# Side-chain replacements in a minibinder against a bacterial mRNA interferase

The target was a bacterial mRNA interferase with the sequence: MVRGDIYDARLSPVEGSEQAGTRPVVIVSRDAINHNSPVIVVIPLTDAANVRRVYPNNVPIPSGEGGLTLDSVALAGQVRAIAVTRLVRRRGALPPATMSAIDRALRITLDL

The starting binder, 80 residues long, had the sequence: MSRAEEQAAIMKALTEFMAAKVREAGLTLDQMEARMDRVLDRQLAALKNGDMDPGLVIVDPEEYRTEWKKQLREWRARNS

Co-folded model of the target and the binder:
Amino acid sequence: MVRGDIYDARLSPVEGSEQAGTRPVVIVSRDAINHNSPVIVVIPLTDAANVRRVYPNNVPIPSGEGGLTLDSVALAGQVRAIAVTRLVRRRGALPPATMSAIDRALRITLDL
Amino acid sequence: MSRAEEQAAIMKALTEFMAAKVREAGLTLDQMEARMDRVLDRQLAALKNGDMDPGLVIVDPEEYRTEWKKQLREWRARNS
Repeated sequence: MVRGDIYDARLSPVEGSEQAGTRPVVIVSRDAINHNSPVIVVIPLTDAANVRRVYPNNVPIPSGEGGLTLDSVALAGQVRAIAVTRLVRRRGALPPATMSAIDRALRITLDL
Repeated sequence: MSRAEEQAAIMKALTEFMAAKVREAGLTLDQMEARMDRVLDRQLAALKNGDMDPGLVIVDPEEYRTEWKKQLREWRARNS
């Protein structure tokens, strides 16, 4: 797996949350990490219909990109590390323009 | 790998990822820490005010902040 890949992943639920299924994530860690570490860094995606307020660090991803079947939003404010064993299957890869928007959203998240 | 070892590896990987971003931008680790505190405060406020779907919050933000700051202190000690 490489940076820019979309995978379905099992994310840990927050206490009191009923979120138990898989979620699409985009891999944002460097490929040196992706190939050599049991842990990688990802940004979770959500259905665009679930977004009630748009933040500057949200990245819209049209259906069809990365193998996504729904219009989605990457939530760069939710960037996190996960164990590679949480990856279920690859959906596809994001195009370079979308990854550039994700890079910009990560800088916004960190006030850079 | 035990659950504790997995959690330590997770926090180390995230700290190293964030530190690389900060160094690329020319900021210090102290500046990165201040920025991350603001991000987490904004996320907690958004969740409390109903501006963020609770189903999108995968890890308890305060537990995450505690572990992230611990890893950052250890990282500073190794890379001073």

All structures and outcomes reported here were computed predictions, and none was verified by measurement.

## The binder's helices and the target's C-terminal end

The first design replaced M with V at position 18 of the binder's first helix, where methionine had rested against target L110. It was likely a poorer binder than the starting sequence, which remained the working design. No reliable binding arrangement emerged. Valine, short and branched near the backbone, may have lacked the reach and flexibility of methionine.

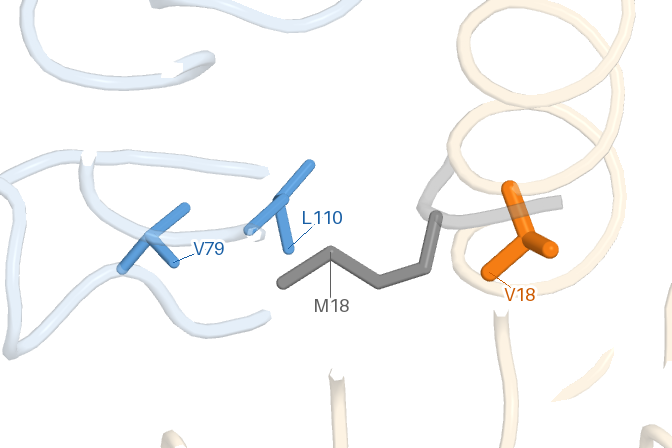
M to V at position 18, with the old side chain in gray, the new one in orange and target V79 and L110 in blue. Here and below, any dashes link polar atoms that lie close in one sampled model; the text follows the consensus of the predictions, so the two can differ.

Farther along that helix, A to T at position 25 altered a residue that lay against target L112. With this replacement, the target was expected to be held more weakly. The binder could not be placed with confidence, although a preference for a small, helix-favoring residue here was plausible.

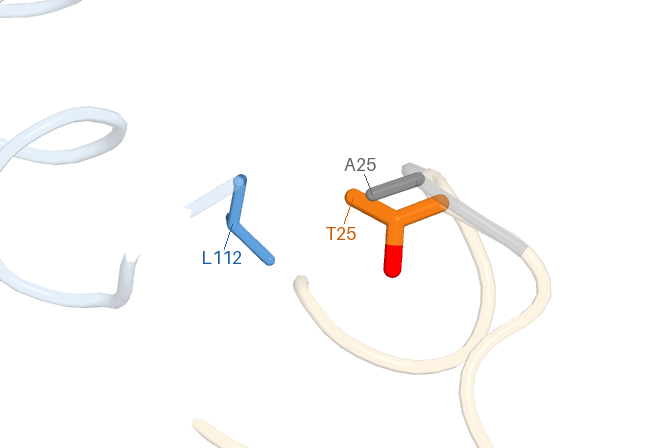
A to T at position 25, beside target L112.

The next design combined L to K at position 14 with R to Y at position 35, in the second helix. The leucine had contacted target R80, while the arginine had lain against target L110 and D111 and hydrogen-bonded to their backbone. The pair was predicted to be a roughly neutral change and was not kept. The binder sat differently, with K14 making no lasting contact and Y35 touching target L110, so neither replacement could be judged alone.

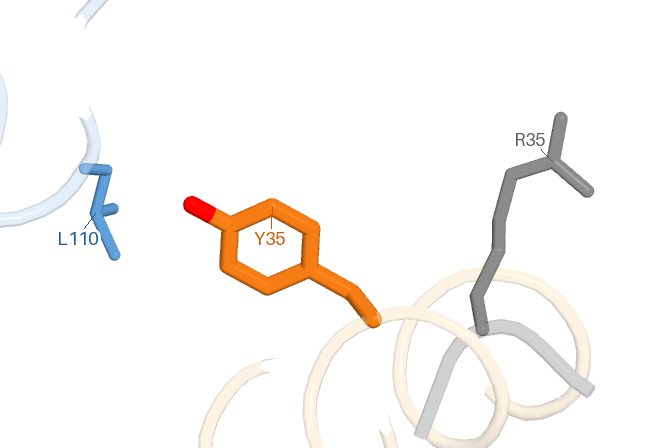
R to Y at position 35 near target L110, with the old binder superimposed on the new pose.

## The target's strands and neighboring loops

I to V at position 10 shortened a first-helix side chain that had rested on target strand residues V39 and A81. Predicted binding rose sharply, and this became the working design. Valine kept both partners and added target I82. Elsewhere, binder V22 met target L110 and L112 and binder D53 gained a backbone hydrogen bond to target Q78, while binder R35 stopped packing against target D111. The helix may have settled more favorably along its length.

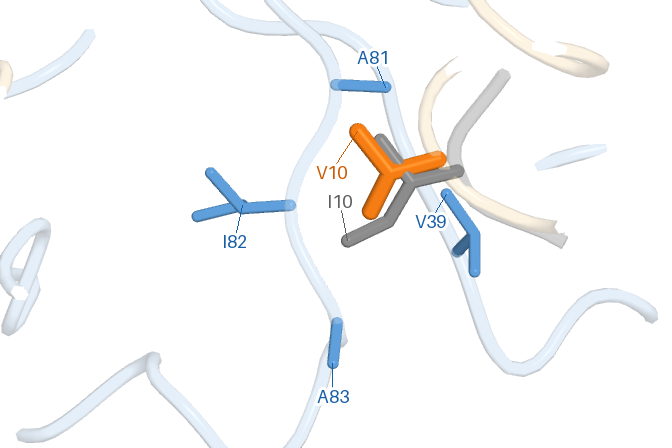
I to V at position 10, among target V39, A81, I82 and A83.

In the binder's loop, D to E at position 51 lengthened a residue that now formed a salt bridge with target R52 and a backbone hydrogen bond to target Q78. The result was modelled as a poorer binder than the working design. Glutamate kept the backbone bond but exchanged the salt bridge for packing and a hydrogen bond with target Y55, and binder D53 and L56 lost contacts with target Q78. The extra methylene probably put the charge in a less useful place.

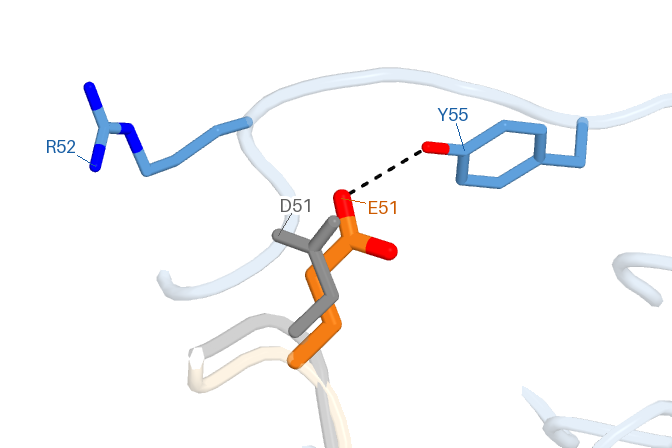
D to E at position 51, with target R52 and Y55.

V to M at position 10 was paired with G to E at position 55. The valine had contacted target V39, A81 and I82, whereas the loop glycine had only grazed target L11, S12 and R23. The target was expected to be held about equally tightly, and the working design stood. Both new residues kept their predecessors' contacts. Binder F17 gained target V79, while binder E6 lost target A83 and R86, so gains and losses may have balanced.

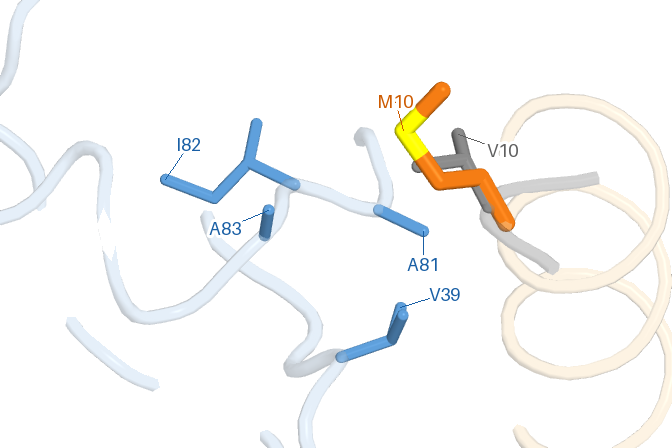
V to M at position 10, with target V39, A81, I82 and A83.

A to L at position 9 enlarged a first-helix residue that had only brushed target V39. The prediction was for a much worse binder. Leucine made little contact with target P38 and V39, while binder R42 lost its bonds to target T109 and D111, and binder V22 lost target L112. The local contacts did not explain so large a decline.

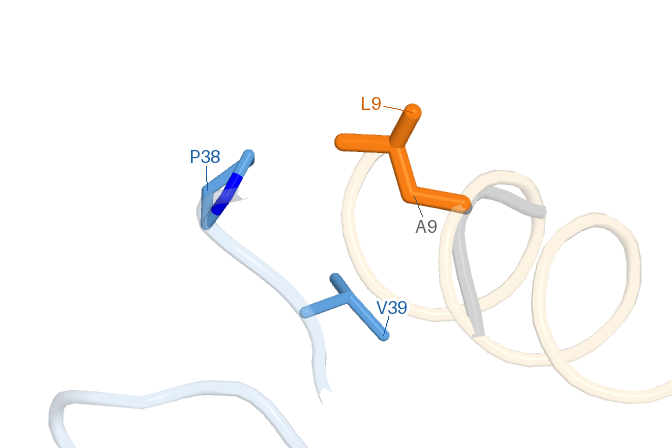
A to L at position 9, near target P38 and V39.

## Polar and nonpolar contacts along the two helices

V to K at position 10 came with R to M at position 42. The valine had occupied the patch of target V39, A81 and I82; the arginine, in the second helix, had formed a hydrogen bond to the backbone of target T109 and a salt bridge with target D111. Computed binding fell steeply against the working design. Lysine still touched the same patch, but methionine found no stable partner. A charge on a nonpolar surface and the removal of arginine's polar bonds were both plausible causes, and they could not be separated.

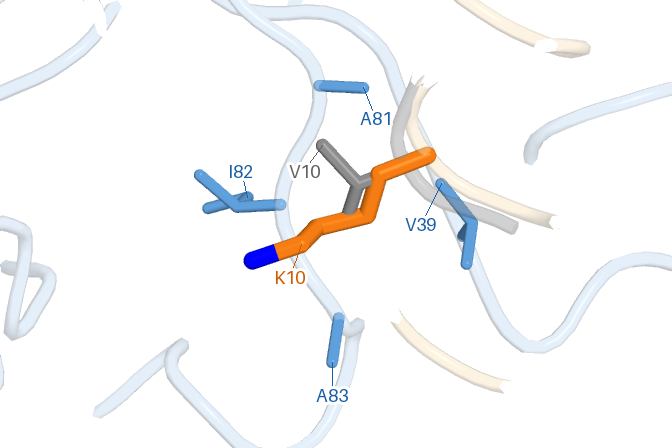
V to K at position 10, with target V39, A81, I82 and A83.

Q to H at position 43 changed a second-helix residue that had hydrogen-bonded to the backbone of target G77 and V79. This was predicted to be a far poorer binder. Histidine merely skimmed target G77, and binder V22 lost target L110 and L112. The rigid ring probably could not reproduce the bonding geometry of glutamine's flexible amide.

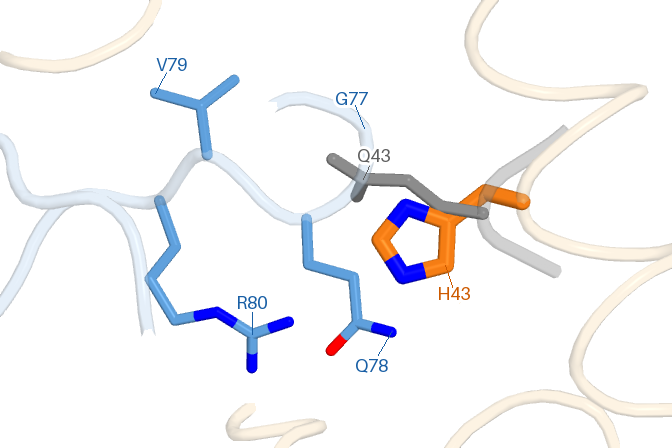
Q to H at position 43, beside target G77, Q78, V79 and R80.

Another design joined A to L at position 13 with R to M at position 35. The alanine had sat against target V39, and the arginine had touched target L110 and bonded to the backbone there and at D111. With both replacements, the target was expected to be held much more weakly. No dependable complex was obtained, so crowding by leucine and the loss of arginine's hydrogen bonds remained conjectures.

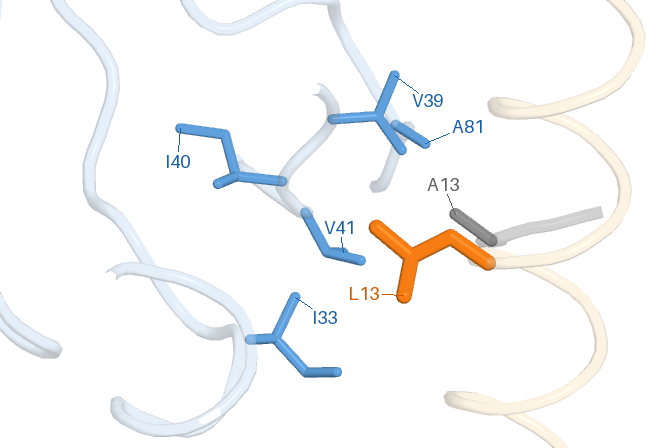
A to L at position 13, with target I33, V39, I40, V41 and A81.

K to A at position 21 and V to F at position 22 altered neighbors in the first helix. The lysine had contacted target L106 and L110 while lying near the similarly charged target R3, and the valine had touched target L110 and L112. The prediction was for a much better binder, and both replacements joined V10 in the working design. Phenylalanine lay against the same leucines as valine, and alanine scarcely reached them. The binder shifted, its D51 pairing with target R53 and its D53 meeting target Y55, while its R35 and R42 lost hydrogen bonds to the backbone of target L110 and T109, respectively. Relief of charge repulsion and fuller nonpolar packing could each have contributed, but neither was isolated.

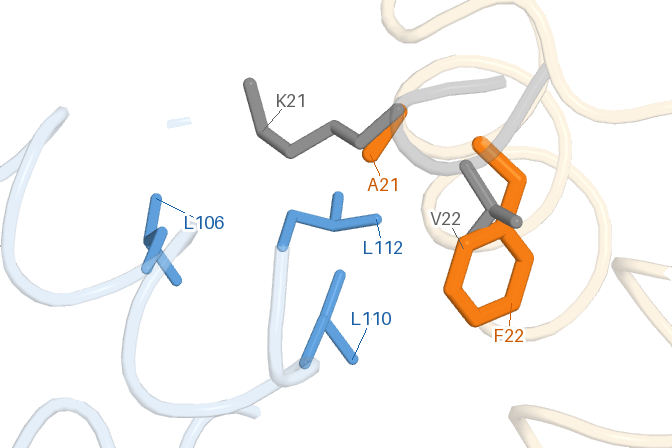
K to A at position 21 and V to F at position 22, with target L106, L110 and L112.

## The first helix and the binder's acidic loop

On this background, A to L at position 9 was combined with D to E at position 51. The alanine had lightly touched target V39, and the aspartate had formed the salt bridge with target R53. Predicted binding went down. Leucine now packed against target V39, but glutamate had no persistent partner. The lost salt bridge may have outweighed the added packing, although either replacement could have been responsible.

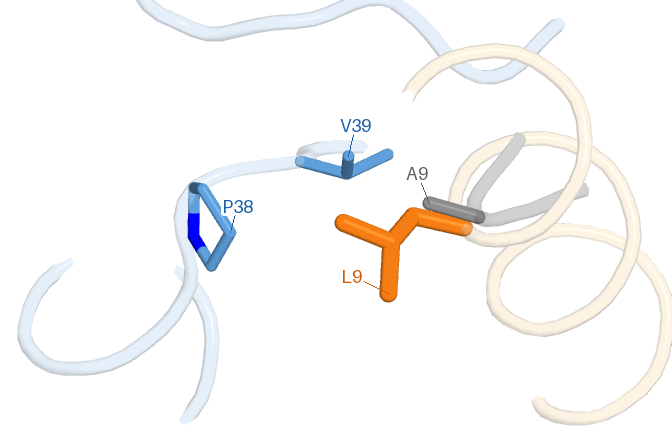
A to L at position 9, beside target P38 and V39.

M to F at position 18 put an aromatic ring where methionine had met target L110. It was modelled as a far poorer binder than the working design. The ring reached target V79 as well as L110, but the binder moved, and its loop lost contacts with target R53, Y55 and N57. Together with the valine result, this suggested that the site suited a flexible, unbranched chain.

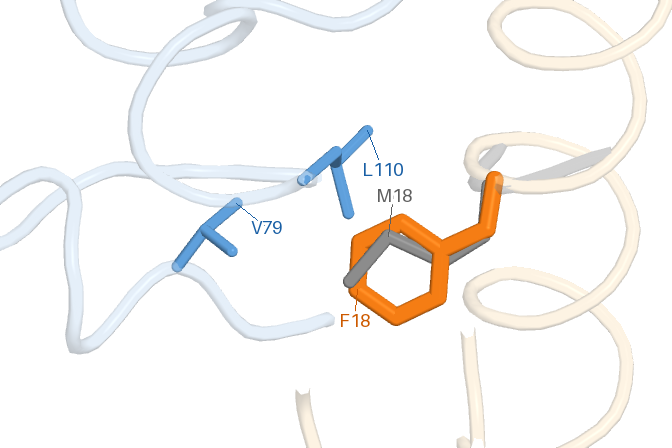
M to F at position 18, with target V79 and L110.

E to A at position 24 removed a first-helix charge that had made no sustained contact with the target. With this replacement, the target was expected to be held far more weakly. Alanine likewise had no partner, yet binder D51 lost its salt bridge with target R53 and binder G55 its backbone hydrogen bond to target N57. Nothing at position 24 explained this directly; an effect on overall charge or on the binder's own structure was possible.

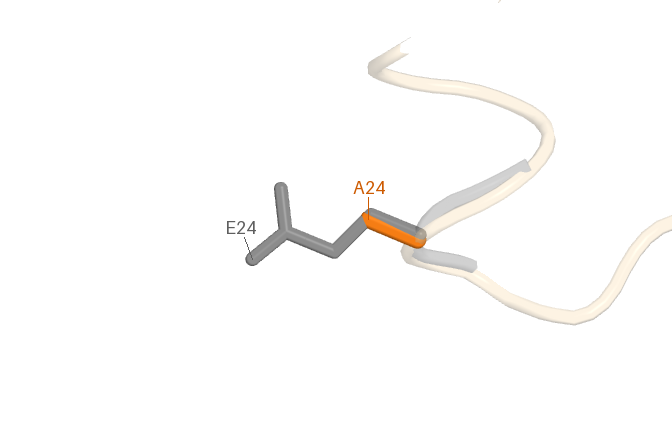
E to A at position 24, with no target residue near enough to be drawn.

E to A at position 24 was then coupled with D to E at position 51. Of the original residues, only the aspartate had engaged the target, at R53. The prediction was for a worse binder. A24 still made no steady contact, and E51 only grazed target Y55. The missing salt bridge probably mattered, but the contacts did not show why the pair fared less badly than the position 24 replacement alone.

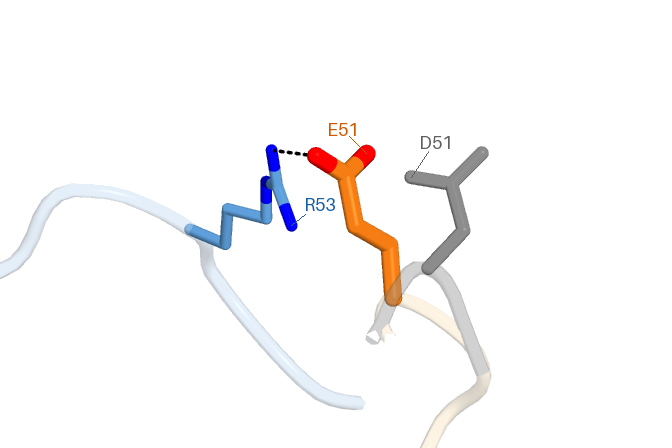
D to E at position 51, near target R53.

## Around target L110, D111 and L112

A to F at position 25 placed a large ring where alanine had adjoined target L112. Computed binding dropped markedly. Phenylalanine touched target R107 in addition to L112, but the binder shifted, separating its P54 from target Y55 and its L56 from target T109. As the threonine design had hinted, a larger residue here seemed hard to accommodate.

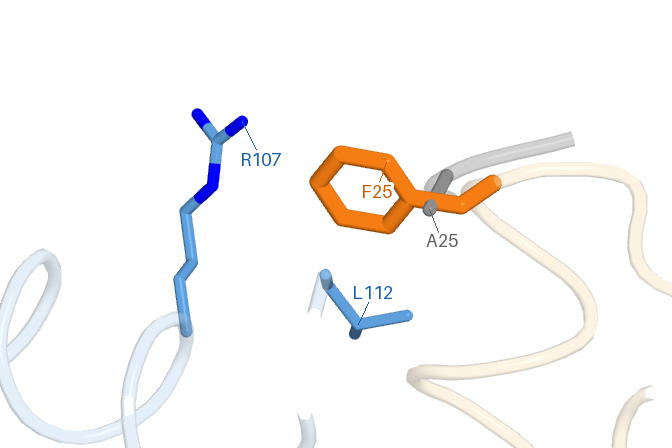
A to F at position 25, with target R107 and L112.

A to L at position 9 was next combined with M to F at position 18, where the old residues had brushed target V39 and rested on target L110, respectively. This was predicted to be a far poorer binder. Leucine packed against target V39, and phenylalanine against target V79 and L110. The binder again moved and gained some contacts, but its F17 lost target S29 and L106 and its D51 lost target R53. Phenylalanine alone had already fared badly on this background and may have been sufficient cause.

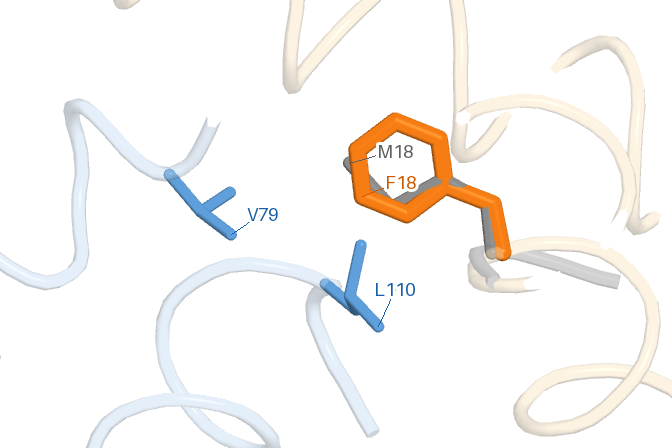
M to F at position 18, beside target V79 and L110.

R to H at position 35 shortened a residue that had lain against target D111 and hydrogen-bonded to its backbone. The target was expected to be held much more weakly as a result. Histidine still touched target D111 but bonded to the backbone of L110 instead, and the binder's loop lost contacts with target Y55 and N57. Arginine's reach and charge may have helped maintain this arrangement; tyrosine had been tolerated only alongside another replacement and in a different pose.

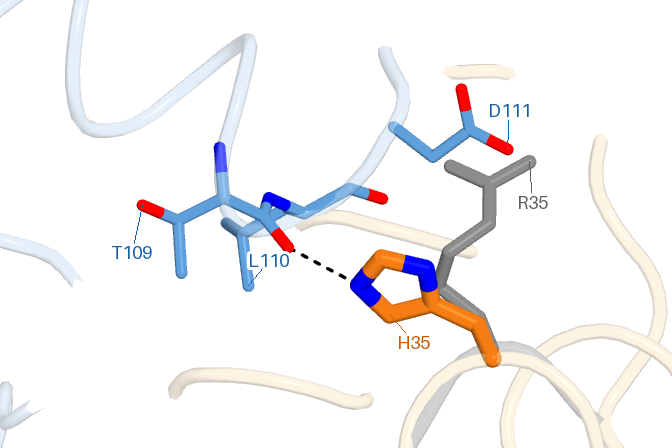
R to H at position 35 near target T109, L110 and D111, with the old binder superimposed on the new pose.

## The interface as a whole

The best design carried I to V at position 10, K to A at position 21 and V to F at position 22. It was predicted to bind far better than the starting design, with a confidently modelled interface. Its sequence was: MSRAEEQAAVMKALTEFMAAAFREAGLTLDQMEARMDRVLDRQLAALKNGDMDPGLVIVDPEEYRTEWKKQLREWRARNS

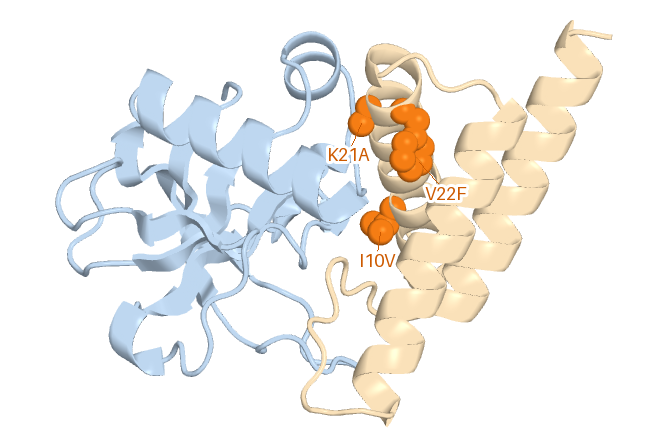
The whole final complex, with the target in pale blue, the binder in pale orange and the side chains that differ from the start as orange spheres.

The predictions favored a largely nonpolar face on the binder's first helix. Against the target's strands, binder V10 met A81 and I82, binder A13 met V39 and binder L14 met R80, while binder F17 lay among target V28, S29, V41 and L106. Valine surpassed isoleucine at position 10, and methionine was tolerated there in a paired replacement. Target L110 and L112 were best covered by a flexible methionine at binder position 18, a small alanine at 25, and phenylalanine at 22 accompanied by alanine at 21, with the unvaried L27 and V39 of the binder alongside.

The favored polar contacts flanked this surface. Binder E6 paired with target R86, binder R35 and R38 engaged target D111, and a short aspartate at binder position 51 reached target R53 while the adjoining loop met target Y55 and N57. Glutamine at 43 and glutamate at 24 were also preferred to the alternatives tried, although neither was among the final contacts.

The predictions disfavored added bulk at binder positions 9 and 25, valine or phenylalanine at 18, histidine at 35 or 43, and a longer acid at 51. Less certainly, they also argued against lysine at 10 or 21. A larger side chain that gained a local contact often did so while the distant loop lost its own, so the favored replacements were those that let helix and loop engage the target together.